Biochemist: The target is a bacterial SRPBCC domain-containing protein.

Target sequence: MVTIRPTPLGAAMKQYAASTSINAPVERIWAILTDGSTWTDWNPTVVKFEGTIAEGETVKVYPAINPKRAFPVKVRHMHAPRVMVWEGGMPLGLFRGTRTFELNGSDSGGVEFAMREVYSGPLSPLIGRSIPNLQPEFEKFAAALKARAEAG

Starting minibinder: TLKKFAKEFKEFVKEMKKEFKGADPEELEKIYKSFKKRLRKFVKRVFNKYRKKGGKITDEQIEQIIDELEDVLFNIFIKYKEKKKLEDDDDN

Modelled complex:
């Protein structure tokens, strides 16, 4: 059983979250989610992806809403096939973005996919106010993962 | 000292916004590029001093800070560019 995400980090935080029910085996969803080499095939929120999604590795994400810039994130707490956490931002605790991906079984036999992102650190109020609203991007991500996983 | 850096950056952003507000649309990119250069100097000055006082930070980490803060400047620049574009489209 995958545990729920612990209490958010202190200070004022901005959050984004999306979830969807996916009618596919959890292992298939996990394989799609964690194979970065195919992300640009199904995921309209990412235009380029570099690196291997594995515990302790750093990957570089080029989001559609800011395609000129790589966002390096470190993969943490990867427990297949249930959860992984990505950490990005700035050194010295100045700013941190924490993105969590979760897959949980449901009573109806499907798999509940959830993703969320929280910001923390002394720069997070200013940075959070400057970031475009990412909620539509999170919803597109969840929908695209569902479509990819169910297509097979 | 990290709180002081964050406060100084907040004032840096306020200054840029003030210049954007008073600028013609064609001047916005020049202002943004000027503040981008100033940001790089500001961050390097702060963290080179931090390192001289015994702080541990690599040049790569300093560039990571610059990259993240440049995103803030860029996002604000785009918001003002869009605002000025709408004002320009409404004028006869």
């Amino acid at each position: 059983m995958v545990t729920i995400r612990p209490t958010p980090l202190g200070a004022a935080m901005k959050q984004y979250a999306a979830s969807t029910s996916i009618n596919a085996p959890v292992e298939r969803i996990w394989a799609i989610l964690t194979d970065g080499s195919t992300w640009t095939d199904w995921n309209p929120t990412v235009v380029k992806f570099e690196g291997t999604i594995a515990e302790g590795e750093t990957v570089k994400v080029y989001p559609a809403i800011n395609p000129k810039r790589a966002f390096p994130v470190k993969v943490r707490h990867m427990h297949a096939p249930r959860v992984m956490v990505w950490e990005g931002g700035m050194p010295l605790g100045l700013f941190r973005g924490t993105r969590t991906f979760e897959l949980n079984g449901s009573d109806s036999g499907g798999v509940e996919f959830a993703m969320r992102e929280v910001y923390s650190g002394p720069l997070s109020p200013l940075i959070g106010r400057s970031i475009p609203n990412l909620q539509p991007e999170f919803e597109k991500f969840a929908a695209a993962l569902k479509a990819r996983a169910e297509a097979g | 000292t990290l709180k002081k850096f964050a406060k100084e950056f907040k004032e840096f952003v306020k200054e840029m916004k003030k210049e954007f507000k008073g600028a013609d649309p064609e001047e916005l990119e020049k202002i943004y590029k000027s503040f981008k250069k100033r940001l790089r100097k500001f961050v390097k000055r702060v963290f080179n001093k931090y390192r001289k006082k015994g702080g541990k930070i690599t040049d790569e980490q300093i560039e990571q800070i610059i990259d993240e803060l440049e995103d803030v400047l860029f996002n604000i620049f785009i918001k003002y560019k869009e605002k000025k574009k709408l004002e320009d489209d409404d004028d006869n």

Structural biologist: All structures and binding outcomes here are computed, and none has been measured.

Biochemist: Is the L2D, E68H, L69Q mutant expected to keep, gain or lose binding?

Structural biologist: It is likely to lose a great deal. In the binder's first helix, D2 gives up leucine's contact with target L92. In its third, H68 loses the salt bridge to target R69, while Q69 sets a polar group against target M90. Poorer hydrophobic packing and charge pairing may both contribute.

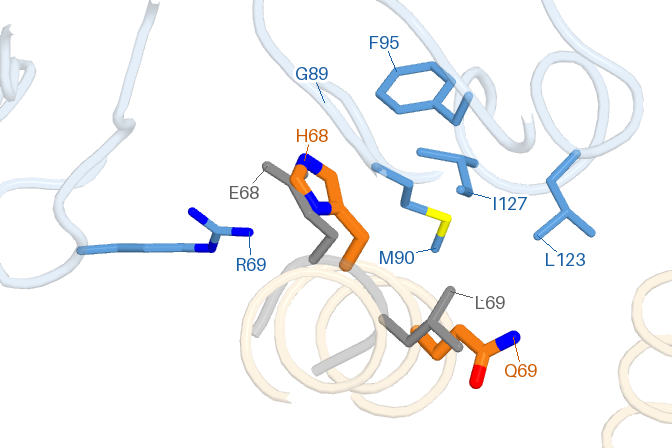
E68H and L69Q near target R69 and M90, with old side chains gray, new ones orange and target residues blue. The close-ups each come from a single predicted structure, whose polar contacts are dashed; the text follows the consensus of the predictions, so the two can differ.

Biochemist: Would I57L, E68M and L69F improve the starting design?

Structural biologist: Probably not; predicted binding looks unchanged. Loop residue L57 settles against target P91 and L92. M68 trades the salt bridge for contact with target F95, and F69 reaches beyond target M90 to L123, L126 and I127. Extra packing may offset the lost charge pair.

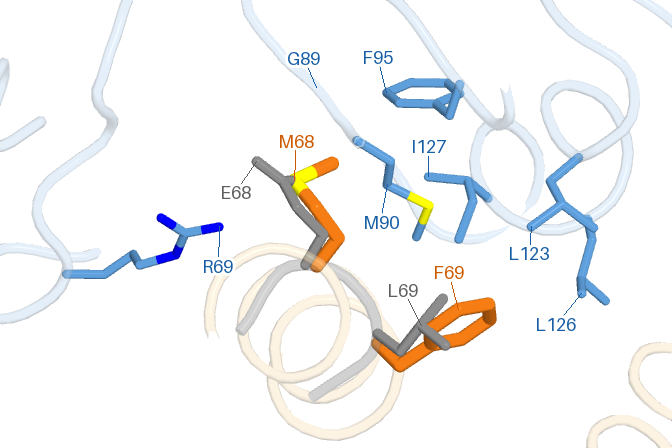
E68M and L69F near target M90, F95 and L126.

Biochemist: Do K10E, E68D and D71F weaken binding?

Structural biologist: No, they are predicted to strengthen it, making this the current lead. In the first helix, K10 only grazes target L126, whereas E10 pairs with target R129. D68 keeps the bridge to target R69. Binder position 71 gives up its own bridge to pack against target N66 and I131. Better charge matching and aromatic packing could both help.

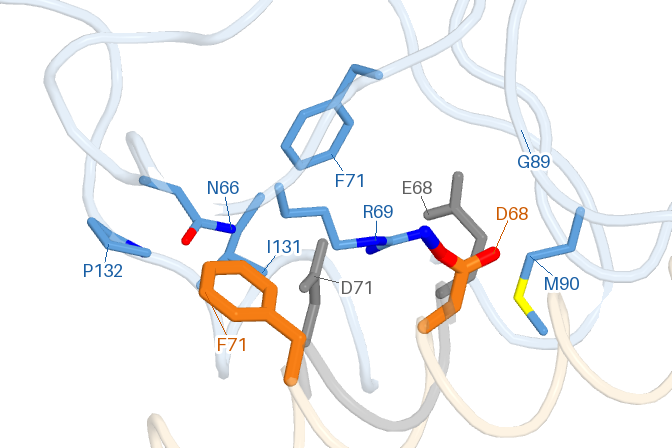
E68D and D71F near target N66, R69 and I131.

Biochemist: Is the current lead with E10K, Q61Y and V72L worth pursuing?

Structural biologist: No, its predicted binding is far worse. Restoring lysine breaks the bridge to target R129, a plausible cost. In the third helix, Y61 retains glutamine's contact with target P91. L72 packs against target L126, I127 and S130, more than valine manages, but binder F71 loses target I131.

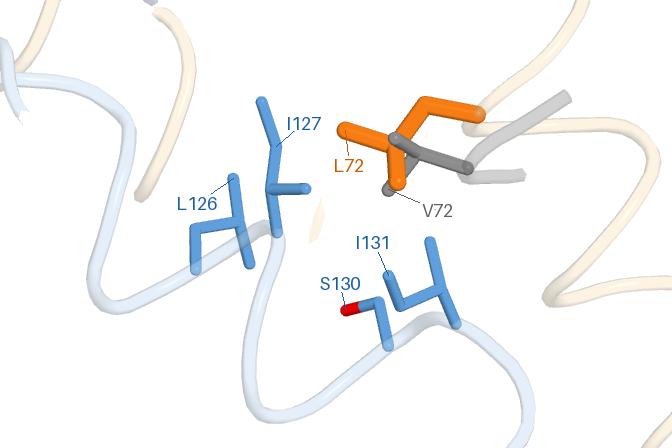
V72L near target L126, I127 and S130.

Biochemist: Should F9M, D68Y and V72W keep, gain or lose binding?

Structural biologist: They are likely to lose some. In the first helix, M9 holds target L123 but releases L126. Y68 exchanges the salt bridge for wider packing, and W72 hydrogen-bonds to target S130. Binder V13 and F71 also lose contacts, so the bulky rings may disturb the surrounding fit.

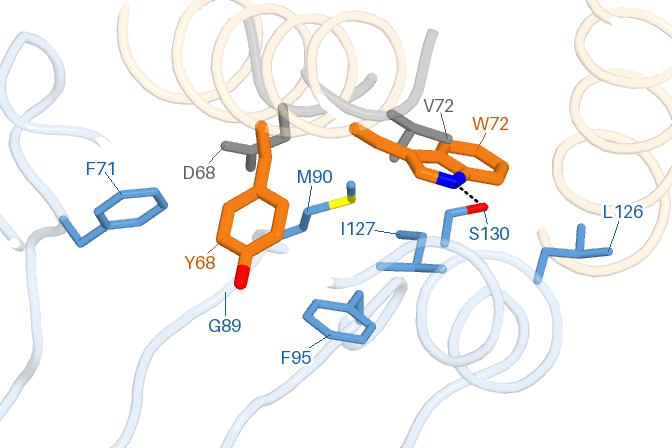
D68Y and V72W near target M90, F95 and S130.

Biochemist: Would Y32L, N75L and K79Q make the binder better?

Structural biologist: Probably, yes; predicted binding improves, and this becomes the current lead. Position 32, in the second helix, has no lasting target contact either way. In the third, L75 packs on target S130 and I131, where asparagine touches P132. Position 79 moves its hydrogen bond from the backbone of target R129 to that of S130. Leucine plausibly suits the hydrophobic neighbor, though no swap is isolated.

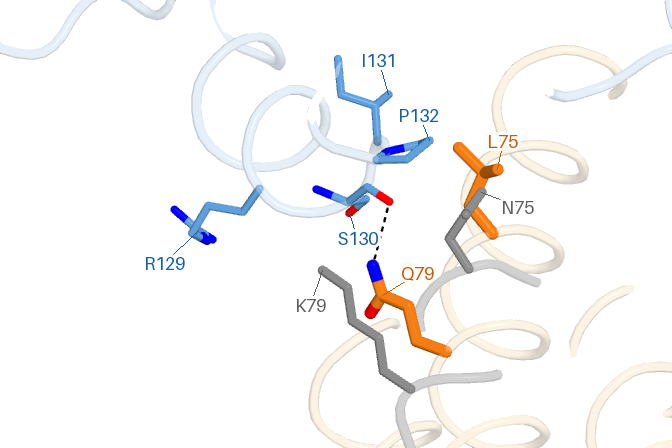
N75L and K79Q near target R129, S130 and I131.

Biochemist: Do L2F, E10D and I76T weaken binding?

Structural biologist: No, predicted binding looks unaffected, so the current lead stays. F2 still covers target L92 and L94, and D10 still pairs with target R129. In the third helix, T76 loosens isoleucine's contact with target S130. Preserving the hydrophobic and acidic roles seems sufficient.

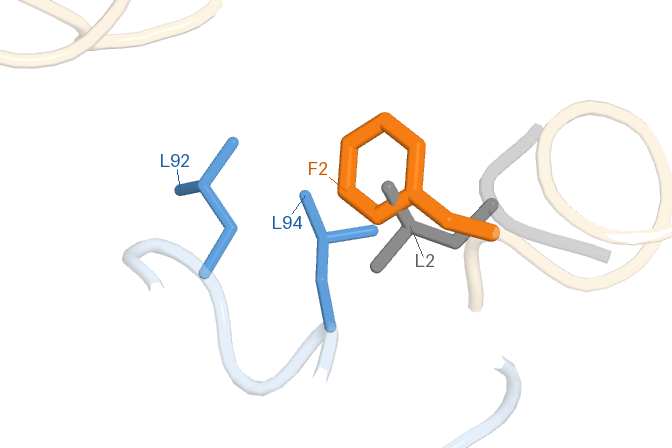
L2F near target L92 and L94.

Biochemist: Is the F9Y, D68V, V72A mutant worth pursuing?

Structural biologist: No, it is predicted to bind much worse. Y9 loses target L123, V68 cannot pair with target R69, and the small A72 lets go of target I127. The binder shifts on the target, perhaps because several supports go together.

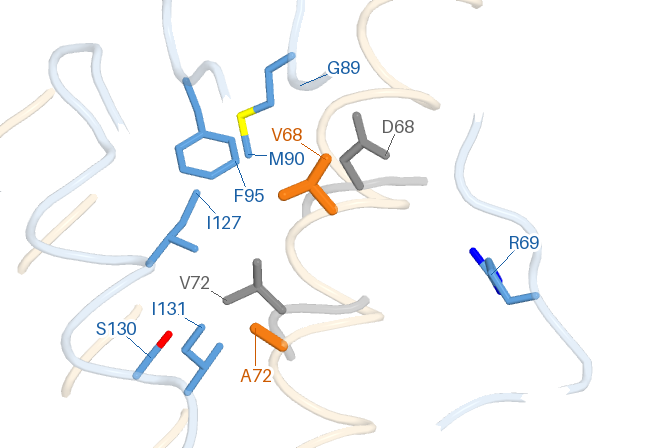
D68V and V72A near target R69, M90 and I127.

Biochemist: What is expected of A6Y, I57F and D67Y?

Structural biologist: A large predicted loss of binding. Y6, in the first helix, still touches target P122 and L123, and F57 still touches target L92. Y67, in the third, gains packing on target R69. However, binder L2 and Y50 both lose target L92, which hints that the larger rings crowd the interface.

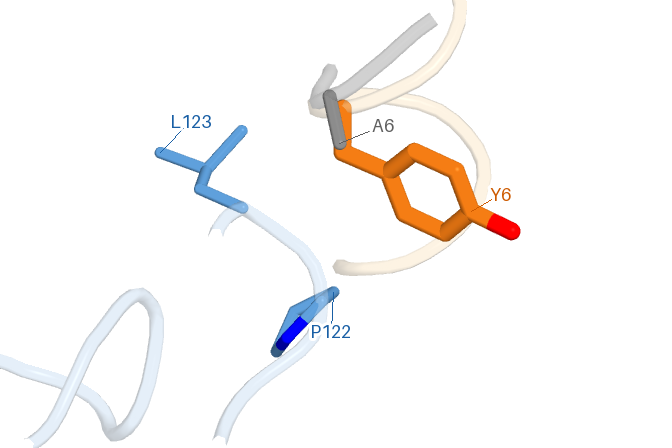
A6Y near target P122 and L123.

Biochemist: Would S34K, N48K and D91G improve the binder?

Structural biologist: Probably not; the prediction is about the same. Binder positions 34 and 48 lie in the second helix and 91 in the tail, and none holds a target contact before or after.

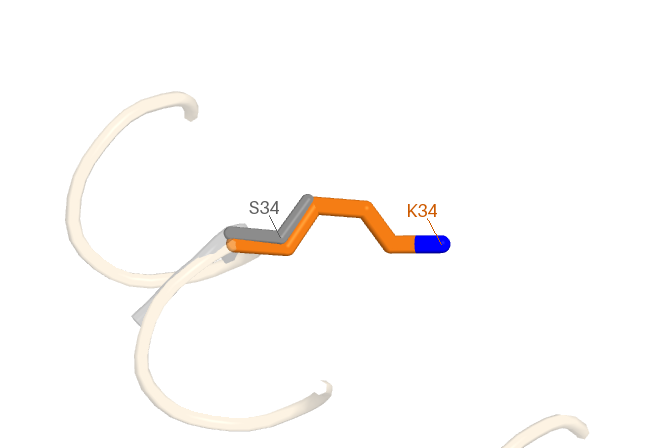
S34K, with no target residue close enough to draw.

Biochemist: Do L2F, A6D and V72A weaken binding?

Structural biologist: Yes, sharply, according to the prediction. F2 preserves leucine's contacts and is tolerated in an earlier mutant, so suspicion falls on the others. D6 loses target P122 and puts a charge beside target L123, while A72 again loses target I127.

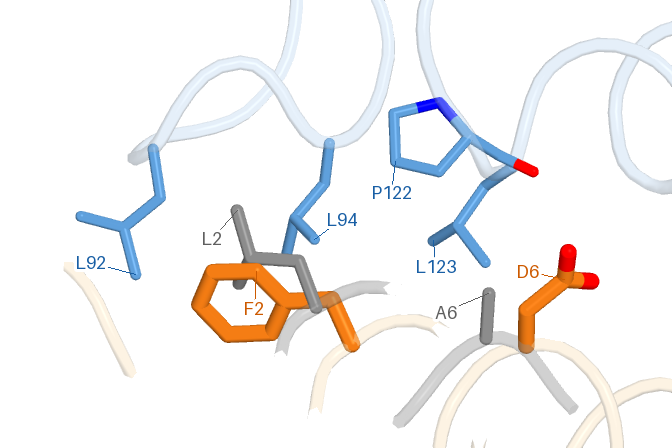
L2F and A6D near target L92, L94, P122 and L123.

Biochemist: Are E10D, F77L and D88E worth pursuing?

Structural biologist: Not for binding, which is predicted to stay level. D10 maintains the bridge to target R129, suggesting that either acid serves. Binder positions 77, in the third helix, and 88, in the tail, remain without stable target contacts.

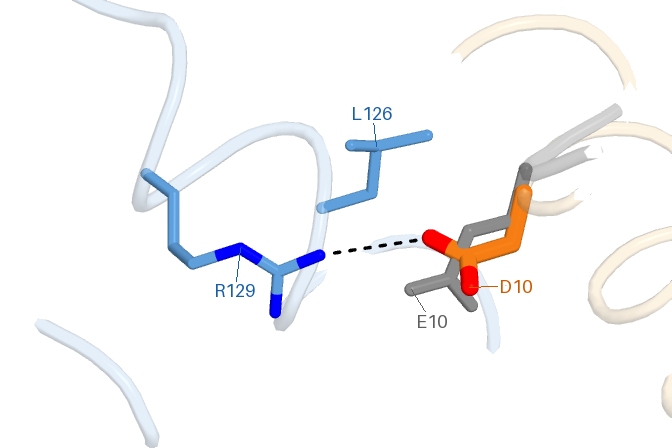
E10D near target L126 and R129.

Biochemist: Is Q61V, L69S, L75D expected to keep, gain or lose binding?

Structural biologist: It is likely to lose binding. V61 adds target L92 to its P91 contact, but S69 and binder I65 fall away from target M90. D75 trades packing on target S130 and I131 for a hydrogen bond to N66 and a bridge to R69. Those polar gains apparently cannot repay the lost packing.

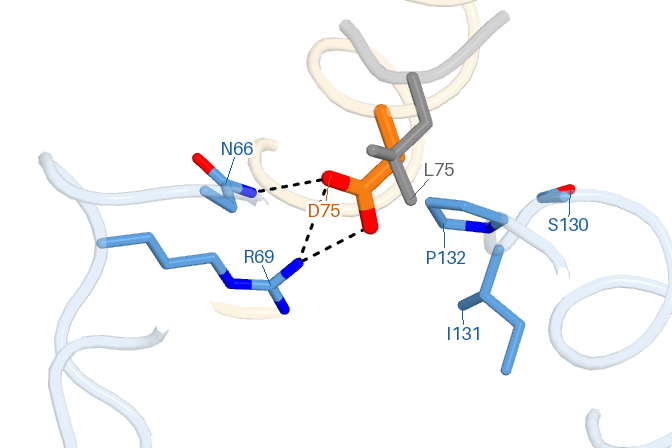
L75D near target N66, R69, S130 and I131.

Biochemist: Would F47M, L75V and Q79F make it better?

Structural biologist: Probably not; predicted binding is worse. M47, in the second helix, preserves the contact with target L92. The shorter V75 keeps target I131 but loses S130, and the F79 ring cannot replace glutamine's hydrogen bond. A looser hold on target S130 may be responsible.

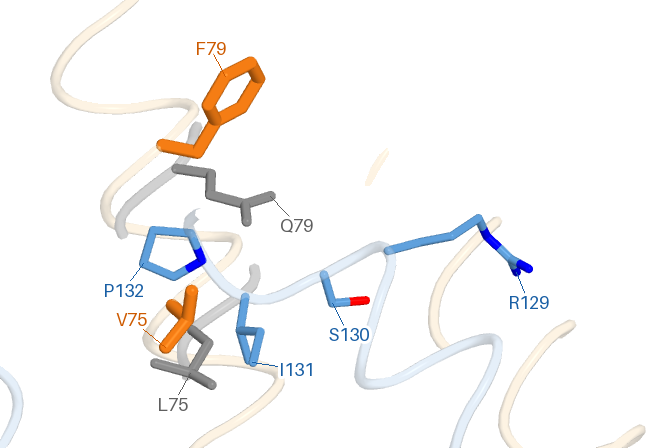
L75V and Q79F near target S130 and I131.

Biochemist: Do F5L, D68H and F71Y weaken binding?

Structural biologist: Yes, the predicted drop is large. L5, in the first helix, and Y71 keep the old contacts. H68 exchanges the bridge to target R69 for a hydrogen bond to target G89's backbone. Binder L2, A6 and V13 each lose a contact, so the first helix may sit less well, though the cause is unclear.

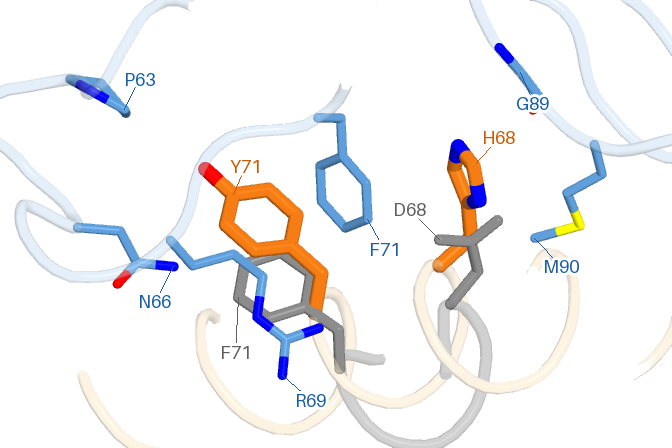
F71Y and D68H near target N66, R69 and G89.

Biochemist: Is the F9W, D68L, L69V mutant worth pursuing?

Structural biologist: No, it is expected to bind far worse. W9 leaves target L123 and reaches S130, L68 loses the salt bridge, and V69 only brushes target M90. The binder shifts, possibly to accommodate the tryptophan.

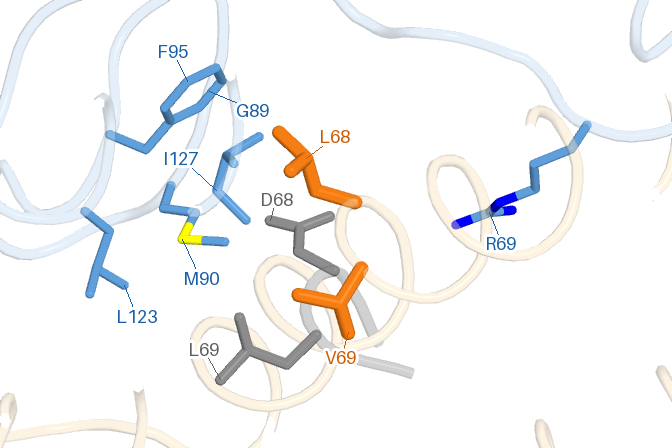
D68L and L69V near target R69, M90 and F95.

Biochemist: Should K56F, L69F and L75P keep, gain or lose binding?

Structural biologist: They are likely to lose heavily. Loop position 56 only skims target L92 either way. F69 adds target L123 and L126, as in an earlier mutant with unchanged predicted binding. Proline is the likelier culprit because it disrupts helices: P75 loses leucine's contacts, and binder Q79 loses its hydrogen bond.

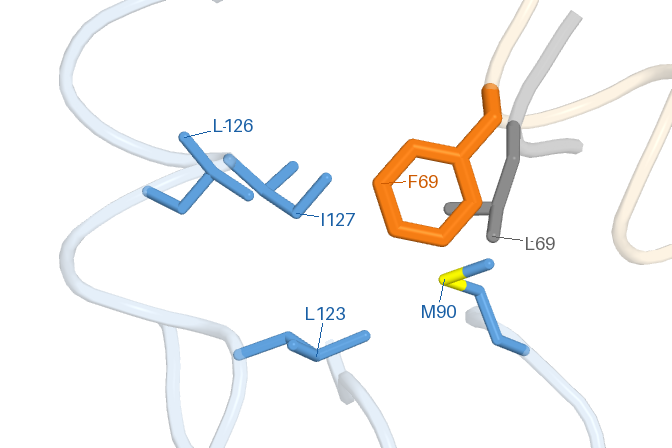
L69F near target M90, L123 and L126.

Biochemist: Which design comes out best overall?

Structural biologist: The current lead, carrying K10E, Y32L, E68D, D71F, N75L and K79Q. It is predicted to bind better than the start, with a confidently modelled interface.

Final sequence: TLKKFAKEFEEFVKEMKKEFKGADPEELEKILKSFKKRLRKFVKRVFNKYRKKGGKITDEQIEQIIDDLEFVLFLIFIQYKEKKKLEDDDDN

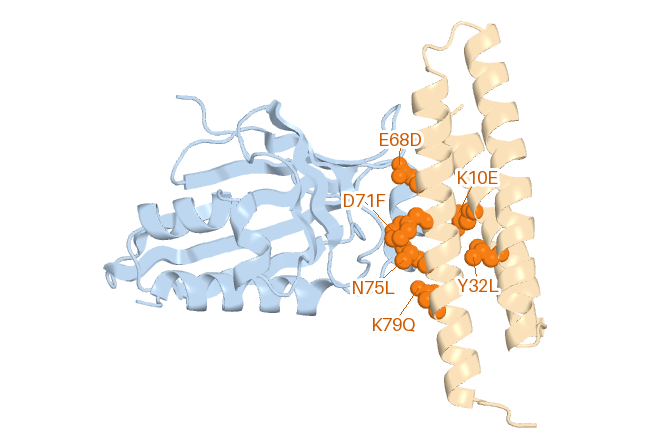
The final complex, with target pale blue, binder pale orange and changed side chains as orange spheres.

Biochemist: What does this target want from a binder?

Structural biologist: The predictions favor closely fitted hydrophobic packing, though the swaps come in groups and individual roles are inferred. Binder L2, F5, F47, Y50, I57, I65 and L69 cover the target loop from M90 to L94, with phenylalanine tolerated at 2. A small A6, together with F9, V13 and V72, fits target P122, L123, L126 and I127. Binder F71 rests on target N66, R69 and F71, L75 covers target S130 and I131, and Q79 bonds to target S130's backbone.

Acids are favored at binder 10 and 68, facing target R129 and R69, although methionine at 68 is tolerated alongside added packing. The predictions argue against charged or bulky residues at 6, replacing F9, resizing V72, small or polar residues at 69, and aspartate or proline at 75. More contacts alone do not ensure better predicted binding.